# Mutating a nanobody against a Pseudomonas DUF1652 protein

The target was a DUF1652 domain-containing protein from Pseudomonas.

Target sequence: MFLSALELRNIVESSFLPKRCQCTLSPDLSMTVKVYSDNETDHLDLCVTGIDAHRLNGCREINHLIAELRTDLEHKTHSQLLSPKSKAH

Starting nanobody, numbered sequentially along the chain: EVQLVESGGGLVQAGGSLRLSCAASGRTFNILNVGWFRQAPGKERTFVARINLFIDDTYYADSVKGRFTISRDNAKNTVYLQMNSLKPEDTAIYYCAAQDLSSSSLEYQYWGQGTQVTVSS

Predicted starting complex, target first:
Amino acid sequence: MFLSALELRNIVESSFLPKRCQCTLSPDLSMTVKVYSDNETDHLDLCVTGIDAHRLNGCREINHLIAELRTDLEHKTHSQLLSPKSKAH
Amino acid sequence: EVQLVESGGGLVQAGGSLRLSCAASGRTFNILNVGWFRQAPGKERTFVARINLFIDDTYYADSVKGRFTISRDNAKNTVYLQMNSLKPEDTAIYYCAAQDLSSSSLEYQYWGQGTQVTVSS
């Protein structure tokens, strides 16, 4: 089973709701995923560029990508909670 | 086109359980996000849970996490919401809704008629 570029974008973007997510795909199949903060429109919680979309053909590969992005997002949020006024992990 | 029919609502005492069903008919069951929403009297409709049927990814509102479980049965083209440890504040009309992931619009385009859940104290 293969996905269109539109279907792939929709799966990735909808995986982060209620957070707003923008997934873009360049002509050379390099993908960028931006996940925005809940509290302001233009603040990014995550921005990952250079994702190789050639390999994103099935549910296993897409699940792996989403899991990696969620891990990155959690580390970003965890880092923010551990700012100079928070206890170390 | 996707048609959604909810069932399984009813009256239950606090601490009890119910399972809601959302039967989907249409051509492309596995390329959908299917969600449950609820609306209490005088309140806005709010998100409860959703499942992406292509990758089996789930997400829950904080108010139901740990108590509700969303799942699916491909053979029956049906999505379930198992609701445990029910509280009076869970009382609402529950709606099943679907996003067609092959569409240029990511709105929940298809909605069922709703099923009433009443939790008595």
């Amino acid at each position: 089973m293969f996905l269109s570029a539109l279907e792939l974008r929709n799966i990735v973007e909808s995986s982060f709701l209620p957070k707003r997510c923008q997934c873009t795909l360049s002509p050379d199949l390099s993908m960028t995923v931006k996940v925005y903060s809940d509290n302001e429109t233009d603040h990014l919680d995550l921005c990952v560029t250079g994702i190789d979309a050639h390999r994103l053909n099935g549910c296993r590969e897409i699940n792996h990508l989403i899991a990696e992005l969620r891990t990155d997002l959690e580390h970003k949020t965890h880092s923010q909670l551990l700012s100079p006024k928070s206890k170390a992990h | 086109e996707v048609q959604l029919v909810e069932s399984g609502g009813g009256l239950v005492q606090a601490g009890g359980s119910l399972r809601l069903s959302c039967a989907a008919s249409g051509r492309t069951f596995n390329i959908l996000n299917v969600g449950w929403f609820r609306q209490a009297p005088g309140k806005e409709r709010t998100f409860v849970a959703r499942i992406n049927l292509f990758i089996d990814d789930t997400y829950y509102a904080d108010s139901v996490k740990g108590r509700f479980t969303i799942s699916r049965d491909n053979a029956k083209n049906t999505v379930y919401l198992q609701m445990n440890s029910l509280k009076p504040e869970d009382t609402a009309i529950y709606y099943c809704a679907a996003q067609d992931l092959s569409s240029s619009s990511l709105e929940y385009q298809y909605w069922g008629q709703g099923t009433q859940v009443t939790v008595s104290s």

All structures and binding effects described here were predicted by computation, not measured in a laboratory.

## Candidate 1: Y59→L

Binder Y59, in CDR2, rested against target P18. For the Y59→L variant, the interface was predicted to bind worse than in the starting nanobody, which remained the working design. Leucine lost the P18 contact and only grazed target L17. A flat aromatic ring often sits well against proline, and the smaller, branched side chain probably could not cover the same surface.

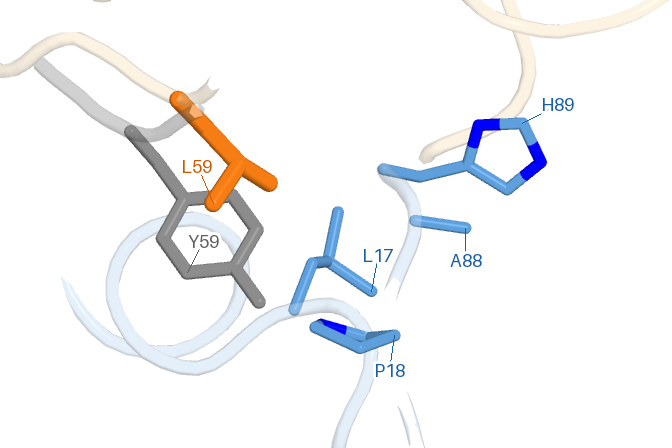
Y59→L near target L17 and P18, with the old side chain in gray, the new one in orange and target residues in blue. These views use one predicted model apiece and draw its polar contacts as dashes; the discussion ignores those that don't recur across predictions.

## Candidate 2: L101→V

In CDR3, binder L101 lay against target I11 while its backbone hydrogen-bonded to target N10. With L101→V, predicted binding came out far weaker than for the working design. The variant could not be placed reliably on the target, leaving its contacts unknown. Valine is also hydrophobic, but it is shorter and branches nearer the backbone, so reach or shape may have mattered.

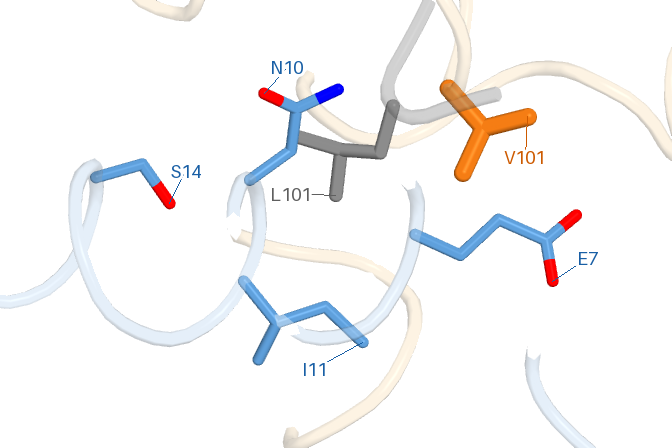
L101→V beside target E7, N10, I11 and S14.

## Candidate 3: N52→D

Binder N52, in CDR2, only brushed target I11 and S14. The prediction suggested that N52→D would render the nanobody much less potent at binding than the working design. No dependable bound structure emerged, and the faint original contacts did not explain so large a loss. One possibility was the cost of partly burying a negative charge.

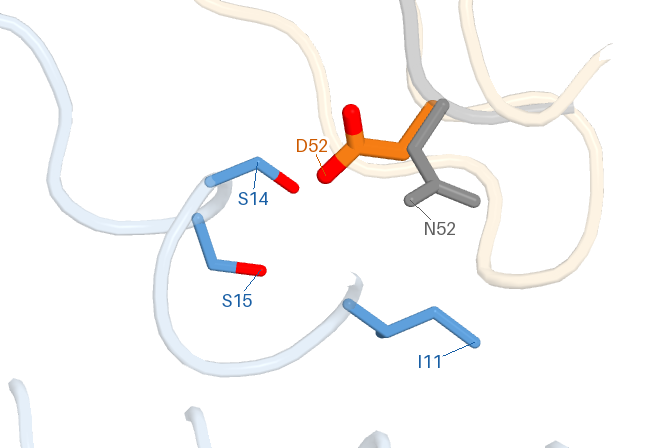
N52→D laid onto the earlier design's pose, near target I11, S14 and S15.

## Candidate 4: I55→L, Q99→I and S103→A

Binder I55, in CDR2, touched target N63 and I66 and made a backbone hydrogen bond to N63. In CDR3, Q99 skimmed target S14 and L17, and the S103 backbone bonded to target N10. For this variant, the computed strength of binding grew, and all three mutations entered the working design.

L55 kept the bond and settled against target I11, C59, I62 and N63. I99 remained marginal, and A103 kept its backbone bond. Elsewhere, binder L32, F47 and R50 gained packing against target S14, P18 and S15, respectively, while binder N33 lost its bond to S14 and binder S102 its packing against target E7. Leucine may have fitted the largely hydrophobic patch better, but no mutation could be credited alone.

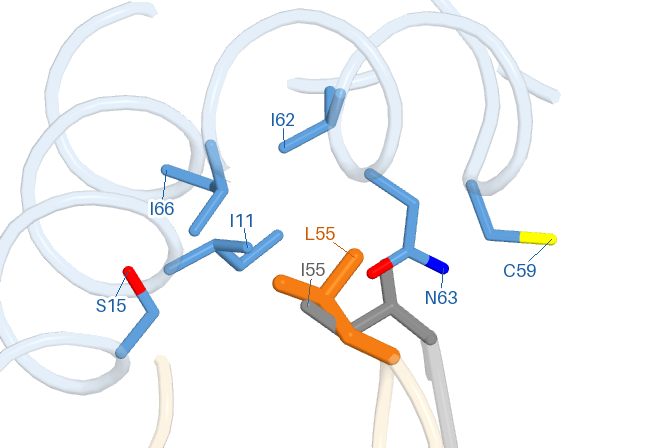
I55→L among target I11, C59, I62, N63 and I66.

## Candidate 5: R50→T

Binder R50, in CDR2, hydrogen-bonded to the backbone of target S15 and L17 and leaned on S15, despite lying near the like charge of target R70. The R50→T variant was a weaker predicted binder than the working design. Threonine made no lasting contact, and binder N52 lost a bond to the target I11 backbone. Arginine's long reach and hydrogen bonds apparently outweighed any repulsion.

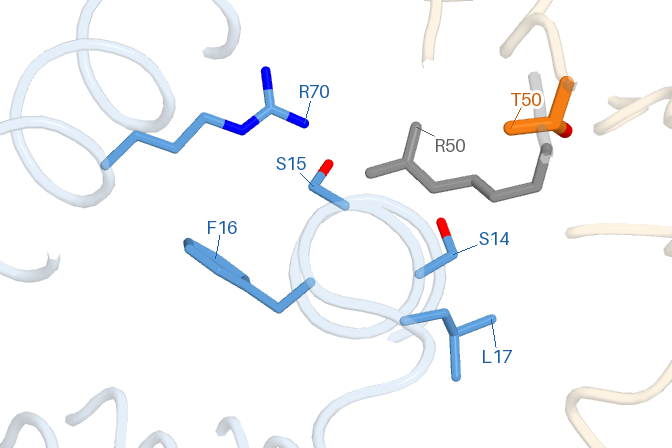
R50→T near target S15, L17 and R70.

## Candidate 6: N52→Q and S102→D

In the working design, binder N52 now hydrogen-bonded to target S14 and the I11 backbone. S102, in CDR3, lightly touched target L6, E7 and N10. For the double variant, the modelled interface bound better, and both mutations were carried forward.

Q52 kept the I11 bond, lay against S14 and bonded to target S15, whereas D102 stayed peripheral. Binder R50 lost its packing against S15, and binder L55 its bond to target N63. Glutamine's extra methylene may have placed the neutral amide more favorably, although a contribution from D102 could not be excluded.

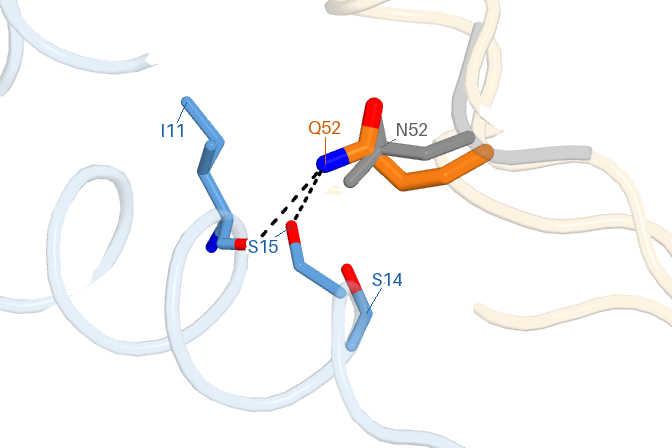
N52→Q beside target I11, S14 and S15.

## Candidate 7: F54→L and A103→S

Binder F54, in CDR2, nestled among target M1, L3, I11 and C59, and the binder's A103 backbone bonded to target N10. With these mutations, computed binding came out much weaker than for the working design. S103 preserved the bond, but L54 no longer reached M1 or L3. That pointed to the missing ring as the likelier cause, without isolating it.

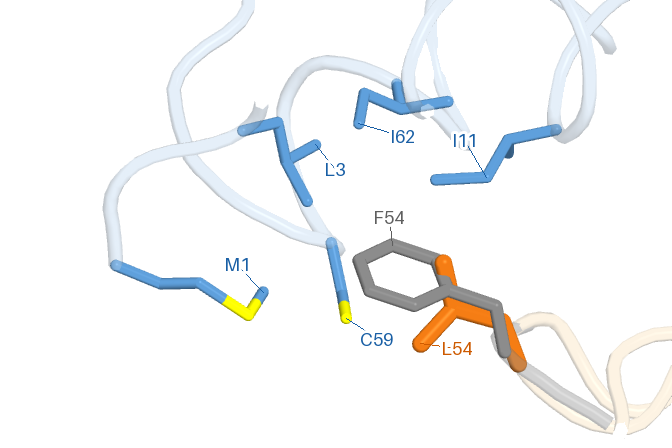
F54→L among target M1, L3, I11, C59 and I62.

## Candidate 8: R50→G, F54→L and L101→E

Binder R50 bonded to the target backbone at S15 and L17, and binder F54 covered the patch around target I11. Binder L101 touched target E7 and I11 and bonded through its backbone to N10. Together, the mutations were predicted to render the nanobody far less potent at binding than the working design. Its position on the target was uncertain. Lost hydrogen bonds, reduced hydrophobic bulk and a negative charge beside E7 could each have contributed.

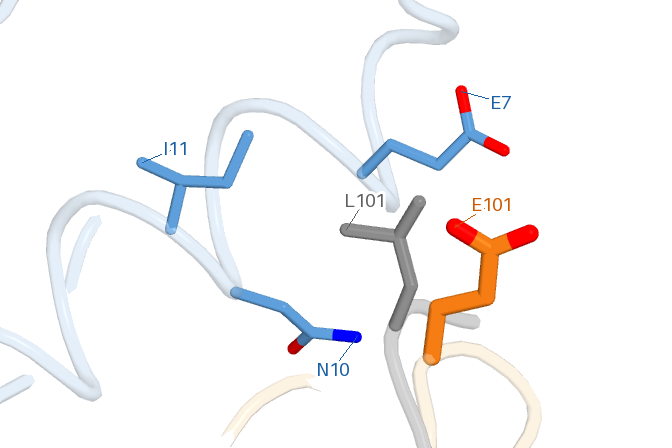
L101→E laid onto the earlier design's pose, near target E7, N10 and I11.

## Candidate 9: Q52→S and L106→N

Binder Q52 engaged target I11, S14 and S15, while L106, in CDR3, lay across target N10, E13, S14 and L17. For this variant, the predicted strength of binding shrank relative to the working design.

S52 held no consistent contact. N106 added hydrogen bonds to N10 and E13 but gave up L17, and binder L55 lost target C59. Serine was probably too short, and the new bonds may merely have replaced bonds to water, but the two effects could not be separated.

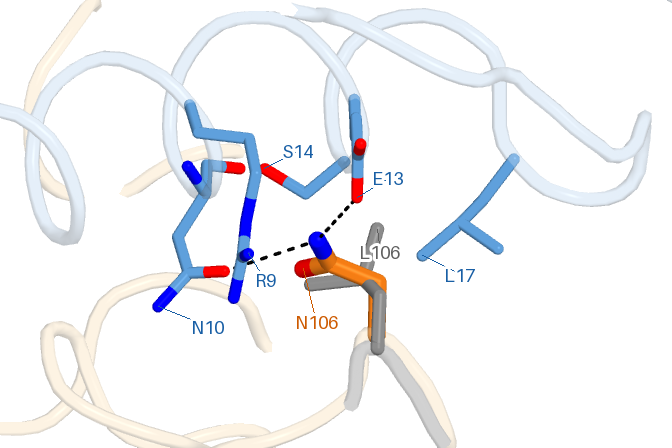
L106→N beside target N10, E13, S14 and L17.

## Candidate 10: Y59→T

Binder Y59 still rested on target P18. The Y59→T variant was modelled as a weaker binder than the working design. Threonine only skimmed target L17 and P18. Binder F54 gained contact with target I62, while binder Y108 lost contact with L17. As with leucine at position 59, a smaller, nonaromatic side chain seemed unable to replace the ring against proline.

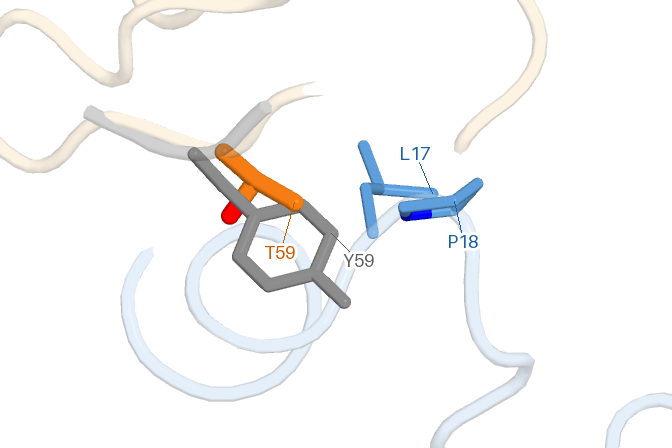
Y59→T near target L17 and P18.

## Candidate 11: D57→A

Binder D57, in CDR2, formed a salt bridge with target R70. For the D57→A variant, the interface was predicted to bind far worse than in the working design. Alanine found no stable partner, and the nanobody sat differently on the target. The charge pair probably helped to orient the binder, and may also have offset repulsion between binder R50 and target R70.

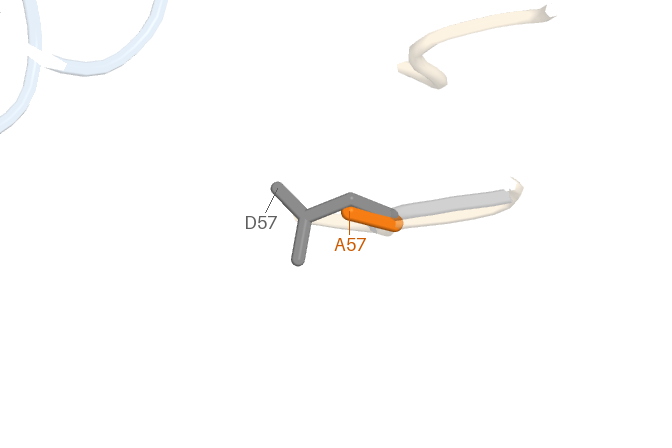
D57→A, with the old binder laid onto the new pose and no target residue close enough to draw.

## Candidate 12: F54→R and D102→N

Binder F54 contacted target M1, L3, I11 and C59, whereas binder D102 only grazed target L6 and N10. With both mutations, predicted binding came out far weaker than for the working design. There was no trustworthy bound arrangement to inspect. Placing charged arginine in a hydrophobic patch was a plausible cause, though D102→N was not tested alone.

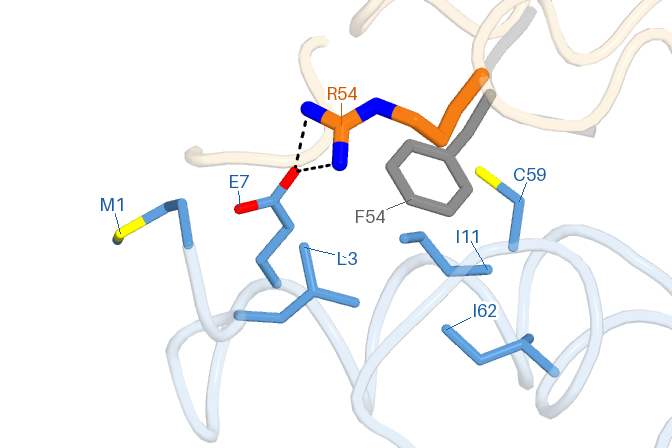
F54→R among target M1, L3, E7, I11, C59 and I62.

## Candidate 13: N33→I, Q52→L and F54→I

Binder N33, in CDR1, brushed target S14 and L17. Binder Q52 bonded to target I11 and S15, and binder F54 spanned target M1, L3, I11 and C59. In the model, these mutations rendered the nanobody less potent at binding than the working design.

I33 lay against S14, L52 touched S15 without hydrogen bonding, and I54 retained only I11 and C59. Binder F47 also lost target P18, and binder L106 and Y108 lost target L17. The losses together presumably outweighed the new packing.

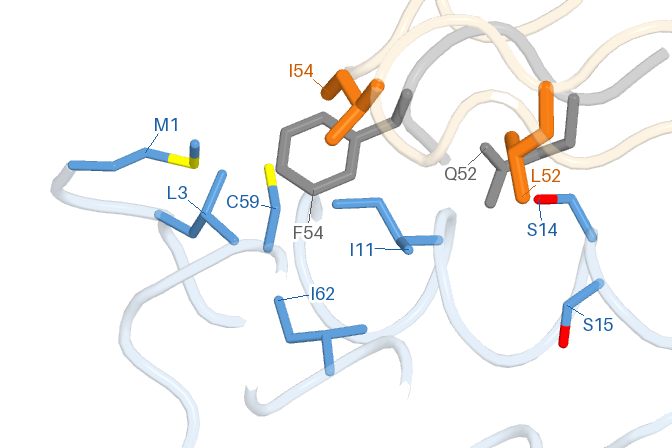
F54→I and Q52→L near target M1, L3, I11, S14, S15 and C59.

## Candidate 14: N33→V

Binder N33 made only glancing contact with target S14 and L17. For the N33→V variant, the predicted strength of binding grew, and the mutation joined the working design. Valine packed against L17, although binder Q52 lost its packing against S14 and binder Y108 lost L17. A compact nonpolar group probably suited the target leucine better than an underused amide. Isoleucine might have helped too, but its companion mutations had obscured its effect.

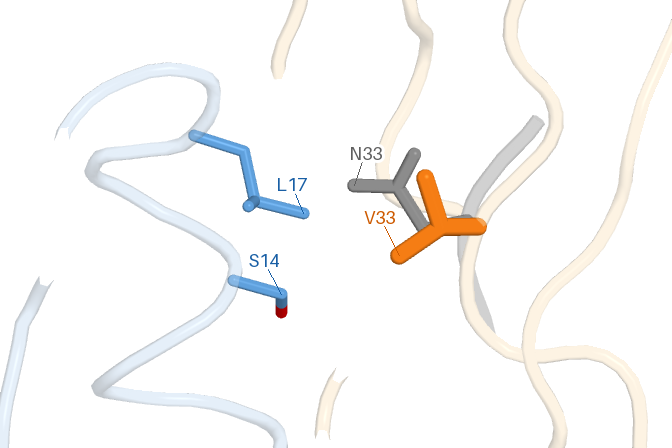
N33→V beside target S14 and L17.

## Candidate 15: A103→S

Binder A103 hydrogen-bonded to target N10 through its backbone. The A103→S variant was about equal to the working design in predicted binding, and alanine was retained. Serine made the same main-chain bond, which likely explained the tolerance. This also strengthened the inference that F54→L had caused the loss in candidate 7.

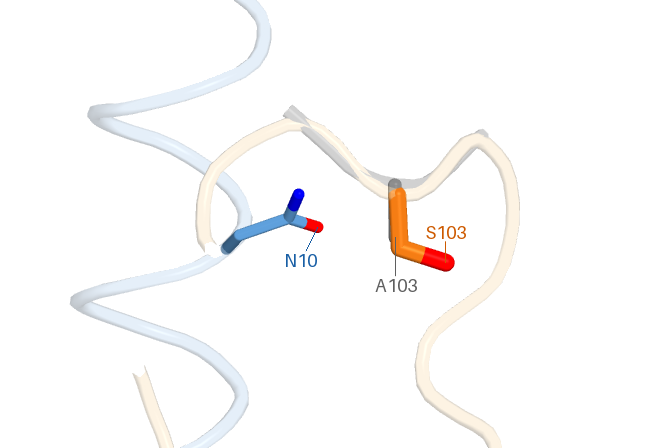
A103→S beside target N10.

## Candidate 16: L55→D and L101→S

Binder L55 touched target I11, C59, I62 and N63. Binder L101 touched target E7 and I11 and made a backbone bond to N10. For this variant, the computed interface bound far worse than in the working design. The complex could not be modelled with confidence. Replacing both leucines around I11 with polar residues probably removed important hydrophobic packing, though their individual shares were unknown.

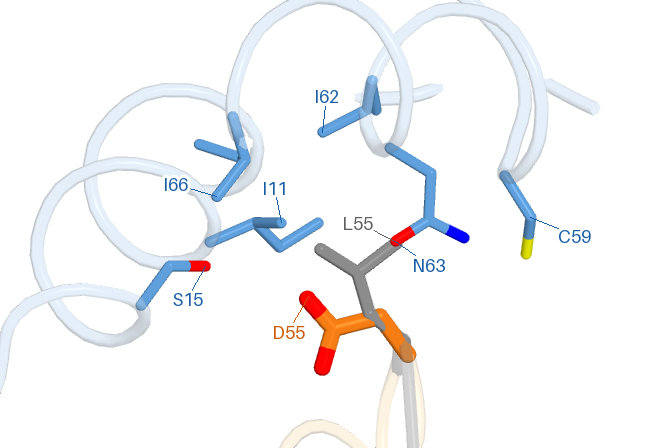
L55→D laid onto the earlier design's pose, near target I11, C59, I62 and N63.

## The resulting design and what the target favored

Candidate 14 was the best design, with far stronger predicted binding than the start and a confidently modelled interface. It carried N33→V, N52→Q, I55→L, Q99→I, S102→D and S103→A.

Final sequence: EVQLVESGGGLVQAGGSLRLSCAASGRTFNILVVGWFRQAPGKERTFVARIQLFLDDTYYADSVKGRFTISRDNAKNTVYLQMNSLKPEDTAIYYCAAIDLDASSLEYQYWGQGTQVTVSS

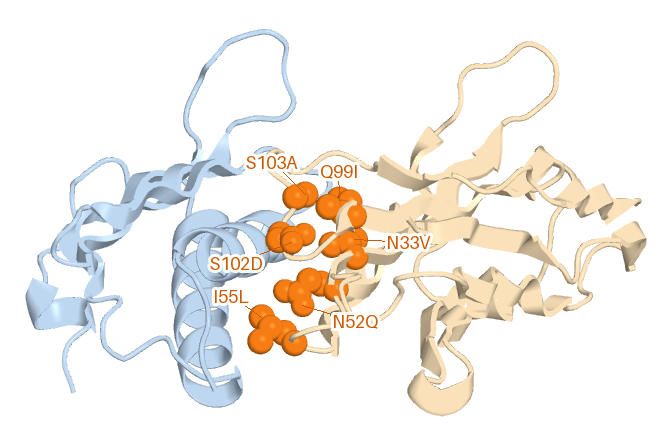
The whole final complex, with the target in pale blue, the binder in pale orange and side chains that differ from the start as orange spheres.

The predictions favored a hydrophobic cluster around target I11: an aromatic ring at binder position 54 reaching target M1 and L3, with leucines at 55 and 101 and binder L32 alongside. Near target L17 and P18, they favored a compact nonpolar residue at binder position 33 and an aromatic one at 59, accompanied by binder L106 and framework F47.

The favored polar contacts were binder R50 reaching the target backbone, a neutral amide at 52, and binder D57 pairing with target R70. Binder position 103 accepted alanine or serine, while 99 and 102 made little contact. The predictions argued against shortening binder residues 50, 54, 59 or 101, placing an acid at 52 or removing the one at 57. Less directly, since the evidence came from combined mutations, they also disfavored polar or charged side chains within the hydrophobic cluster.